# A nanobody against an acidic face of a phage protein

The surface covered by this nanobody belongs to a small phage protein and is made of β-strands, a short helix and adjoining loops. It is rich in aspartate and glutamate, with methionine, isoleucine and tyrosine side chains set among them.

Target sequence: MTEKLGVLLVDVPEPKRFYYMYVMDIEIGGKTVYTTDESDDREDVIDDAYKCIQEEAKKYPQFRWVALEELE

Starting nanobody: QVQLQESGGGSVQAGGSLTLSCAASGYTFSDFVMGWFRQAPGKENEGVAAIRRGSGRPTYADSVKGRFTISRDNAKDTVYLRMNSLKPEDTAIYYCASGIYSGIDPARFMYWGQGTQVTVSS

All structures and changes in binding described here came from computation, with none measured in an experiment. Residues are numbered sequentially along each chain, without an antibody numbering scheme.

In the starting model, the nanobody's CDR1 lay by target I26 and E27, CDR2 faced D25 and the acidic run from D41 to D48, and CDR3 reached M24, I26, T35 and D37. Each design was made from the running best and compared with it. All mutations were in the nanobody.

## F32L

F32L, in CDR1, left predicted affinity about the same. The phenylalanine had rested against target I26, whereas the smaller leucine found no steady partner. Elsewhere, nanobody T28 lost its hydrogen bond to target E27, D31 its contact with I26, and R53 its salt bridge to D25, while R57 gained a bridge to target D40. The aromatic ring appeared dispensable, but the starting design remained the running best.

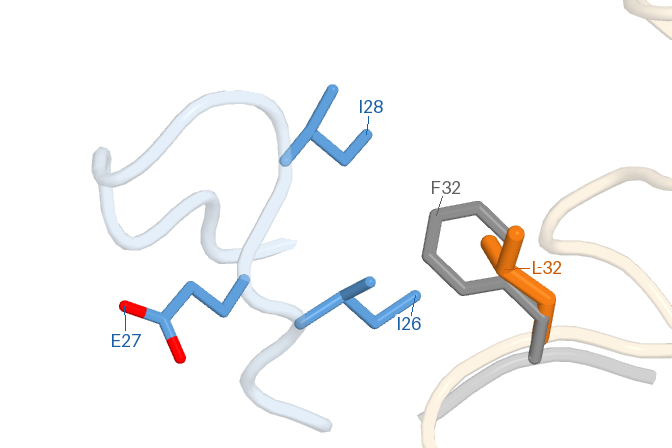
F32L near target I26, E27 and I28, with the old side chain in gray, the new one in orange and target residues in blue. Only one of the repeated predictions is pictured each time, with dashes for its possible hydrogen bonds; a bond that most other predictions lack is treated as absent in the text.

## S102D

With S102D in CDR3, predicted affinity was lower. The serine had hydrogen-bonded to target D37 through both its backbone and its side chain. Aspartate replaces a hydroxyl donor with a negative charge, which D37 would probably repel. The mutant could not be placed reliably on the target and was set aside.

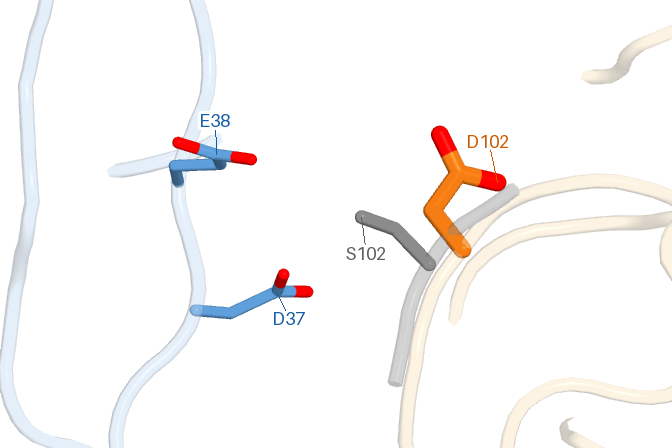
S102D beside target D37 and E38.

## R57E

The CDR2 charge reversal R57E lowered predicted affinity. The arginine had lain against target D41 and formed salt bridges with D41 and D44. No dependable model of the new complex emerged, but a glutamate facing these carboxylates would be expected to turn attraction into repulsion.

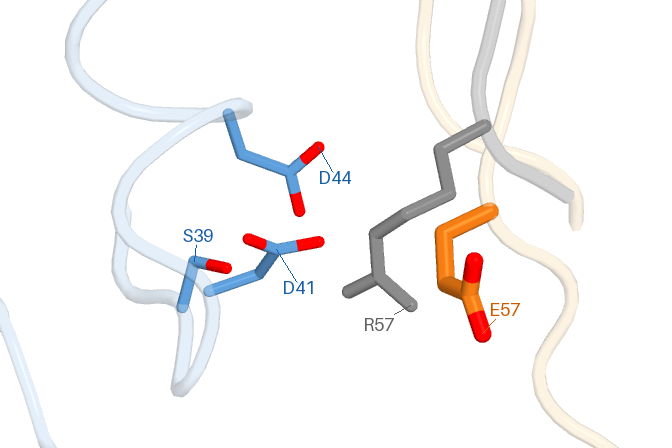
R57E with target S39, D41 and D44.

## R57Y and Y101H

Pairing R57Y in CDR2 with Y101H in CDR3 gave lower predicted affinity. Tyrosine at 57 could not reproduce the arginine's salt bridges to target D41 and D44. At 101, a smaller histidine replaced a ring that had covered target M24, T35 and D37 and hydrogen-bonded to T35. The binding geometry was uncertain and neither mutation was made alone, although the loss of positive charge at 57 was a plausible cause shared with R57E.

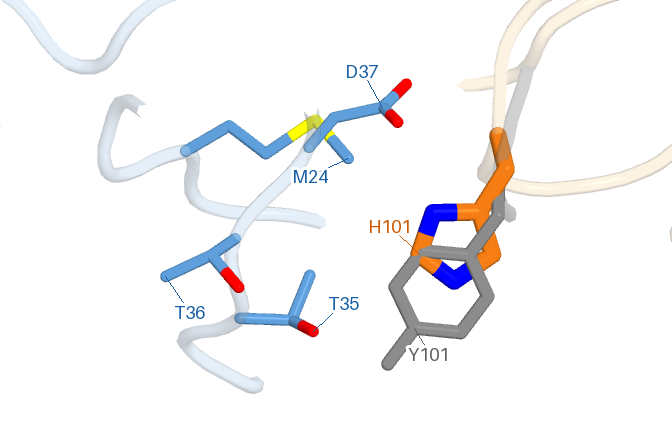
Y101H among target M24, T35, T36 and D37.

## G54K and S55P

Predicted affinity was essentially unchanged by G54K and S55P, neighbours in CDR2. The glycine had made no steady contact, and the lysine leaned against target D47 and hydrogen-bonded to its backbone. Proline at 55 only grazed D47, as serine had. The added contacts brought no net benefit, perhaps because exposed hydrogen bonds compete with water, and the pair was not kept.

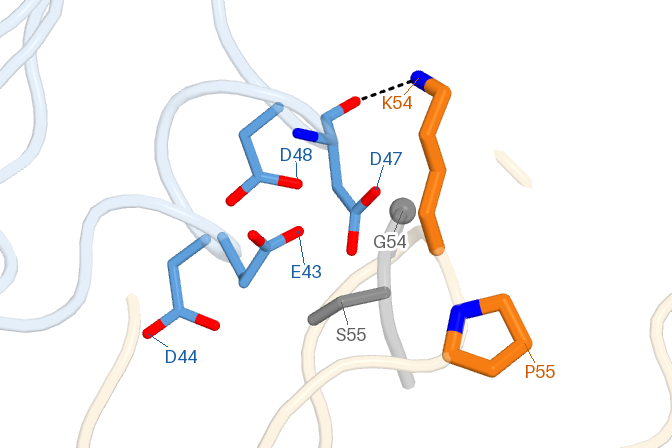
G54K and S55P alongside target E43, D44, D47 and D48.

## Y101K and A107S

The CDR3 mutations Y101K and A107S together gave higher predicted affinity. Position 101 gave up the tyrosine's contacts with target M24, T35 and D37, and the lysine hydrogen-bonded to the backbone of target T36. Neither alanine nor serine at 107 engaged the target steadily, and nanobody R57 lost its close packing with target D41.

An extra positive charge may have suited this acidic surface better than the aromatic ring did, but an effect of serine on the loop could not be excluded. Both mutations were carried forward in the new running best.

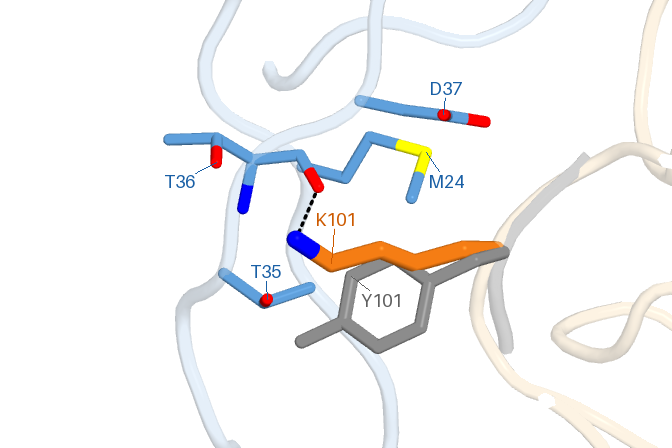
Y101K with target M24, T35, T36 and D37.

## R52K and I100L

Combining R52K in CDR2 with I100L in CDR3 made predicted affinity much lower. In the running best, R52 was a hub: it formed salt bridges with target D37, D44 and D48, lay against D44, and hydrogen-bonded to Y22 and the backbone of E38. Nanobody I100 sat against target I26. Both mutations preserved the class of side chain while altering its shape, yet the complex could no longer be modelled with confidence. This design alone could not apportion the loss.

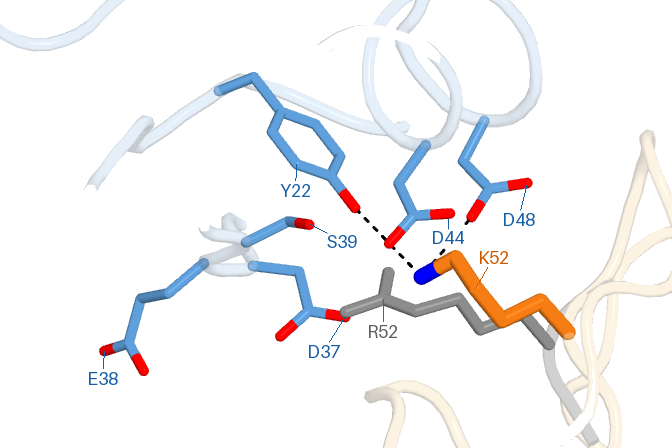
R52K amid target Y22, D37, E38, S39, D44 and D48.

## R52K

On its own, R52K also lowered predicted affinity, though less steeply. Lysine kept the salt bridges to target D37 and D48 and still touched D44, but lost the bridge to D44 and the hydrogen bonds to Y22 and the E38 backbone. Nanobody R57 regained its packing with target D41.

Charge alone was evidently not enough. Arginine's flat guanidinium group can donate hydrogen bonds in several directions across a wider span than lysine's amino group. The larger loss in the preceding design suggested that I100L had added a cost, at least alongside R52K.

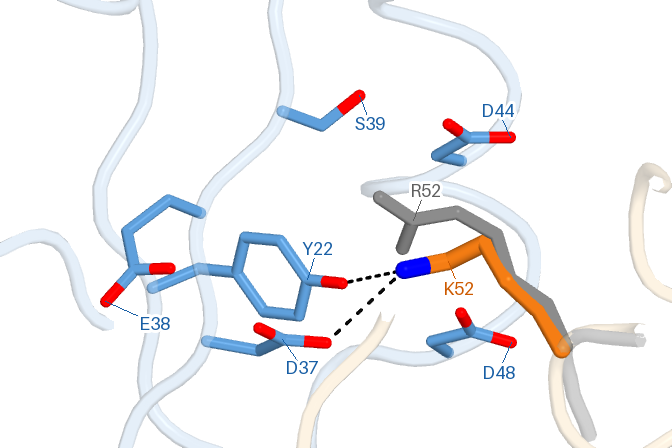
The single mutation R52K with target Y22, D37, E38, S39, D44 and D48.

## R53Y and Y111G

Predicted affinity was far lower with R53Y in CDR2 and Y111G in CDR3. R53 had lain across target M24, formed a salt bridge with D25 and hydrogen-bonded to the backbones of D25 and D48. Tyrosine lacks both its charge and its spread of donors. Nanobody Y111 had only brushed target I28, although glycine there might have loosened the loop. With no trustworthy arrangement of the complex, either mutation or both could have been responsible.

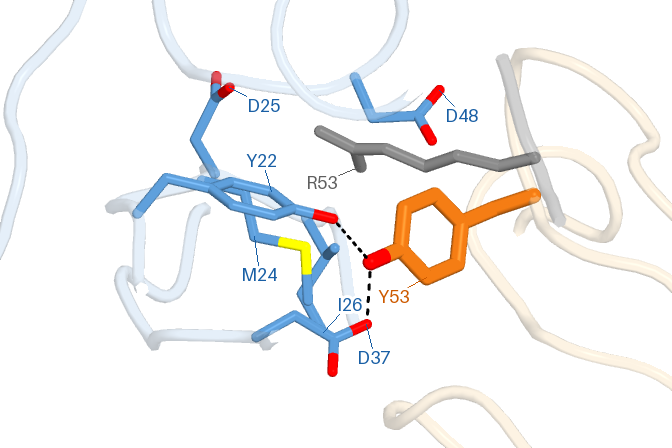
R53Y near target Y22, M24, D25, I26, D37 and D48.

## R52I

R52I, in CDR2, resulted in lower predicted affinity and left the nanobody's placement unresolved. A short, branched hydrocarbon can supply neither the arginine's salt bridges to target D37, D44 and D48 nor its side-chain hydrogen bonds. It probably left those carboxylates partly covered and without a polar partner.

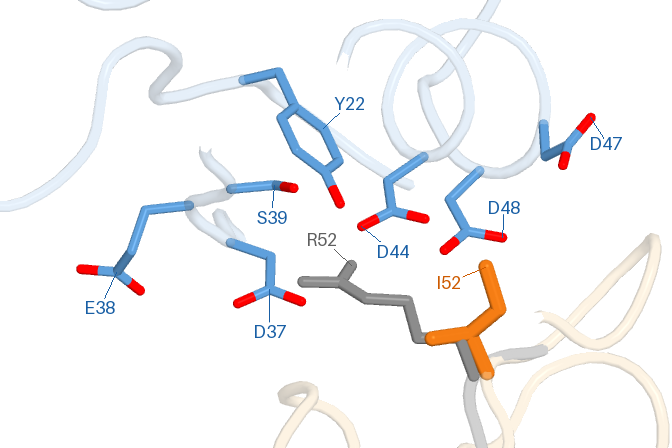
R52I facing target Y22, D37, E38, S39, D44, D47 and D48.

## D31N and S102Y

A design carrying D31N in CDR1 and S102Y in CDR3 had much lower predicted affinity. Nanobody D31 had touched target I26 and hydrogen-bonded to the backbone of E27, despite lying near that residue's like charge. Asparagine would remove the repulsion with little change of shape. Tyrosine at 102, however, put a bulky ring where serine had bonded closely to target D37. Crowding there seemed the likelier cause, but no reliable model was obtained and the effect of D31N remained unknown.

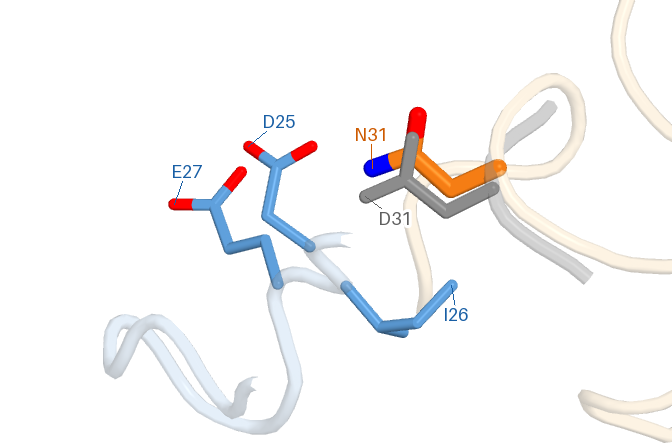
D31N beside target D25, I26 and E27.

## K101N and S102R

The adjacent CDR3 mutations K101N and S102R lowered predicted affinity. They replaced the lysine that bonded to the backbone of target T36 and the serine that bonded to D37, in effect moving a positive charge one place along the loop. Arginine might seem a natural partner for D37, but the binding mode became uncertain. Position 102 may have had room only for a small residue, or the lysine may have been missed.

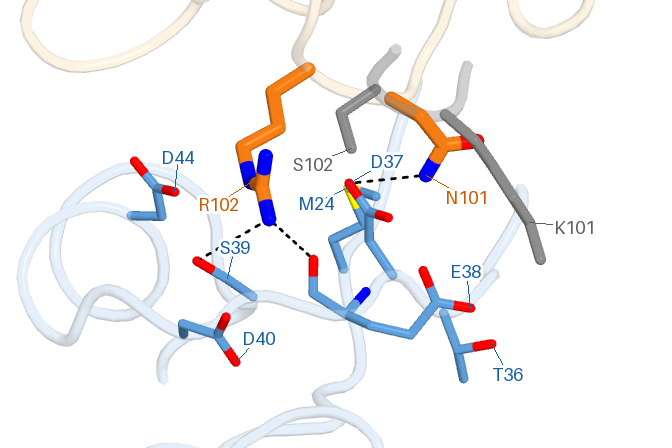
K101N and S102R with target M24, T36, D37, E38, S39, D40 and D44.

## R53S

Shortening the CDR2 side chain with R53S gave lower predicted affinity. The serine made only glancing contact with target D48. Gone were the packing against target M24, the salt bridge to D25 and the hydrogen bonds to the backbones of D25 and D48. This isolated a contribution from R53, probably owed to its reach and charged tip together.

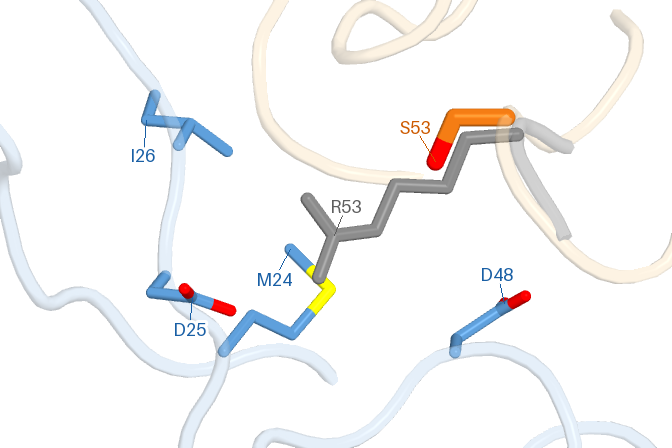
R53S near target M24, D25, I26 and D48.

## S55V and S102Y

With S55V in CDR2 and S102Y in CDR3, predicted affinity was again far lower, and no convincing complex was found. In the running best, S55 hydrogen-bonded to target D44 and rested against D47, and valine has no hydroxyl to offer. Tyrosine once more displaced the serine paired with target D37. S102Y was common to two large losses, which cast suspicion on it without clearing S55V.

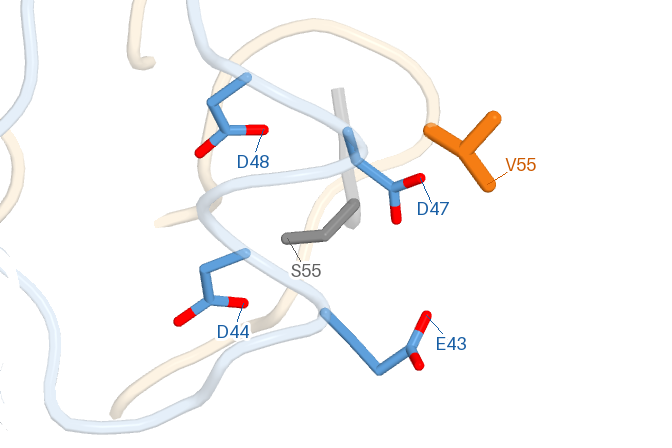
S55V, laid onto the earlier design's pose, with target E43, D44, D47 and D48.

## F32R

F32R made no appreciable difference to predicted affinity. This CDR1 position traded its contact with target I26 for a hydrogen bond to the backbone of E27, while nanobody R53 gained packing and a salt bridge with target D48. As with leucine, the ring proved replaceable in the models, and the added positive charge gave no net advantage. The running best kept its phenylalanine.

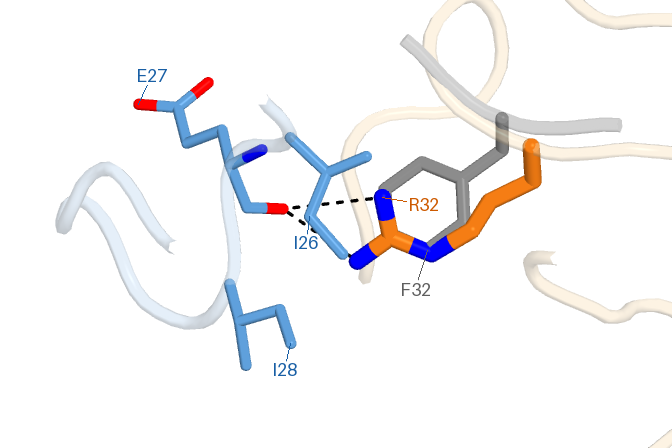
F32R beside target I26, E27 and I28.

## R108P

Predicted affinity was much higher with R108P in CDR3. The arginine had only skimmed target D37 and E38, and the proline made no steady contact. The changes lay elsewhere: nanobody F32 now met target I28, R53 lay against D48 and S55 against D44, while K101 lost its hydrogen bond to the backbone of target T36.

These shifts did not readily account for so large a gain. Proline restricts the backbone and may have held CDR3 in a shape that seated the nanobody better. This design became the running best.

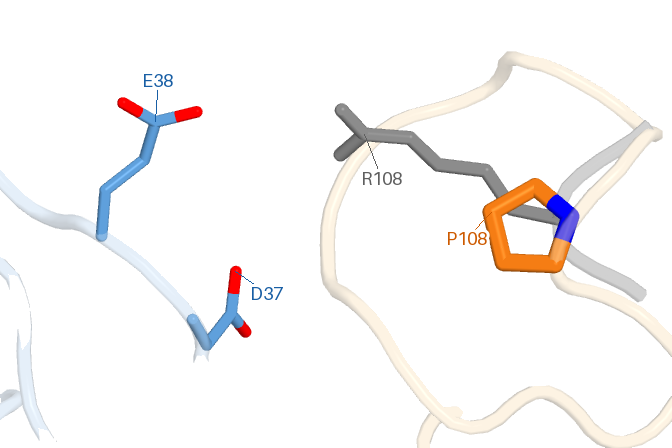
R108P near target D37 and E38.

## R52S

In this background, R52S in CDR2 made predicted affinity far lower, and the nanobody had no well-defined position on the target. Serine is polar but uncharged, and presumably too short to span target Y22, D37, E38, D44 and D48 as the arginine had. The running best retained R52.

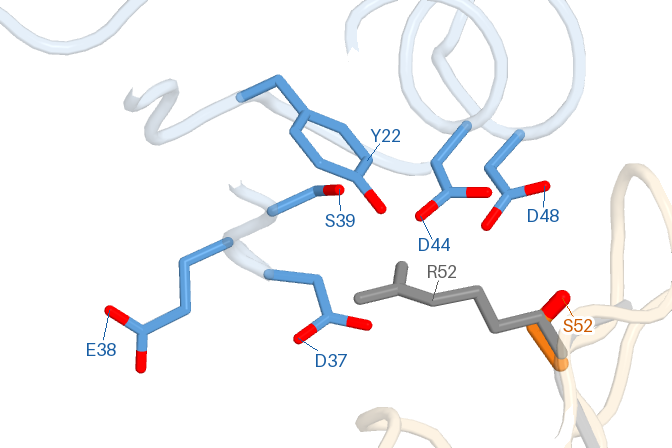
R52S, laid onto the earlier design's pose, with target Y22, D37, E38, S39, D44 and D48.

## The final design

The best design overall carried Y101K, A107S and R108P. Its predicted affinity was much higher than that of the starting nanobody, and its interface was modelled with moderate confidence. In that model, nanobody K101 formed a salt bridge with target E38, M110 touched target I28, and the backbones of G54 and S55 hydrogen-bonded to target D48.

Final nanobody: QVQLQESGGGSVQAGGSLTLSCAASGYTFSDFVMGWFRQAPGKENEGVAAIRRGSGRPTYADSVKGRFTISRDNAKDTVYLRMNSLKPEDTAIYYCASGIKSGIDPSPFMYWGQGTQVTVSS

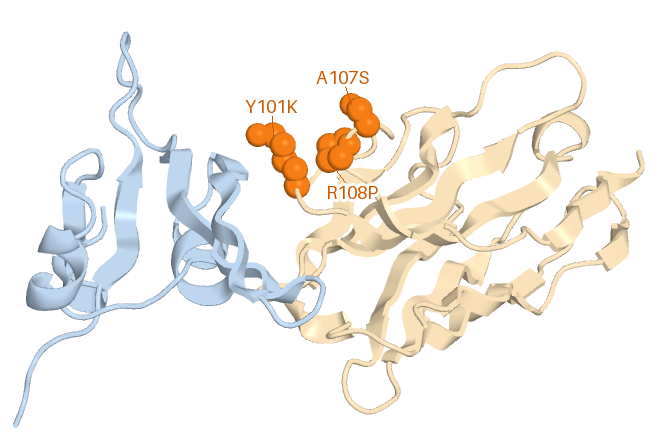
The whole final complex, with the target in pale blue, the nanobody in pale orange and the side chains that differ from the start as orange spheres.

## What the target asks of a binder

The predictions favored arginines in CDR2, placed against the target's carboxylates. Nanobody R52 linked target D37, D44 and D48, and even lysine fell short there. R53 reached target M24 and D25, and R57 paired with D41 and D44. In CDR3, the models favored a small hydrogen-bond donor at 102 beside target D37, lysine at 101 with serine at 107, and proline at 108. Isoleucine at 100 was worth retaining against target I26, whereas position 32 tolerated quite different side chains.

The predictions argued against acidic residues at 57 or 102, against replacing R52 or shortening R53 and, less directly, against bulk at 102. Positive charge appeared useful where it met a well-placed partner: adding it at 32, or at 54 alongside S55P, brought no gain, and the largest improvement came from exchanging a peripheral arginine for proline.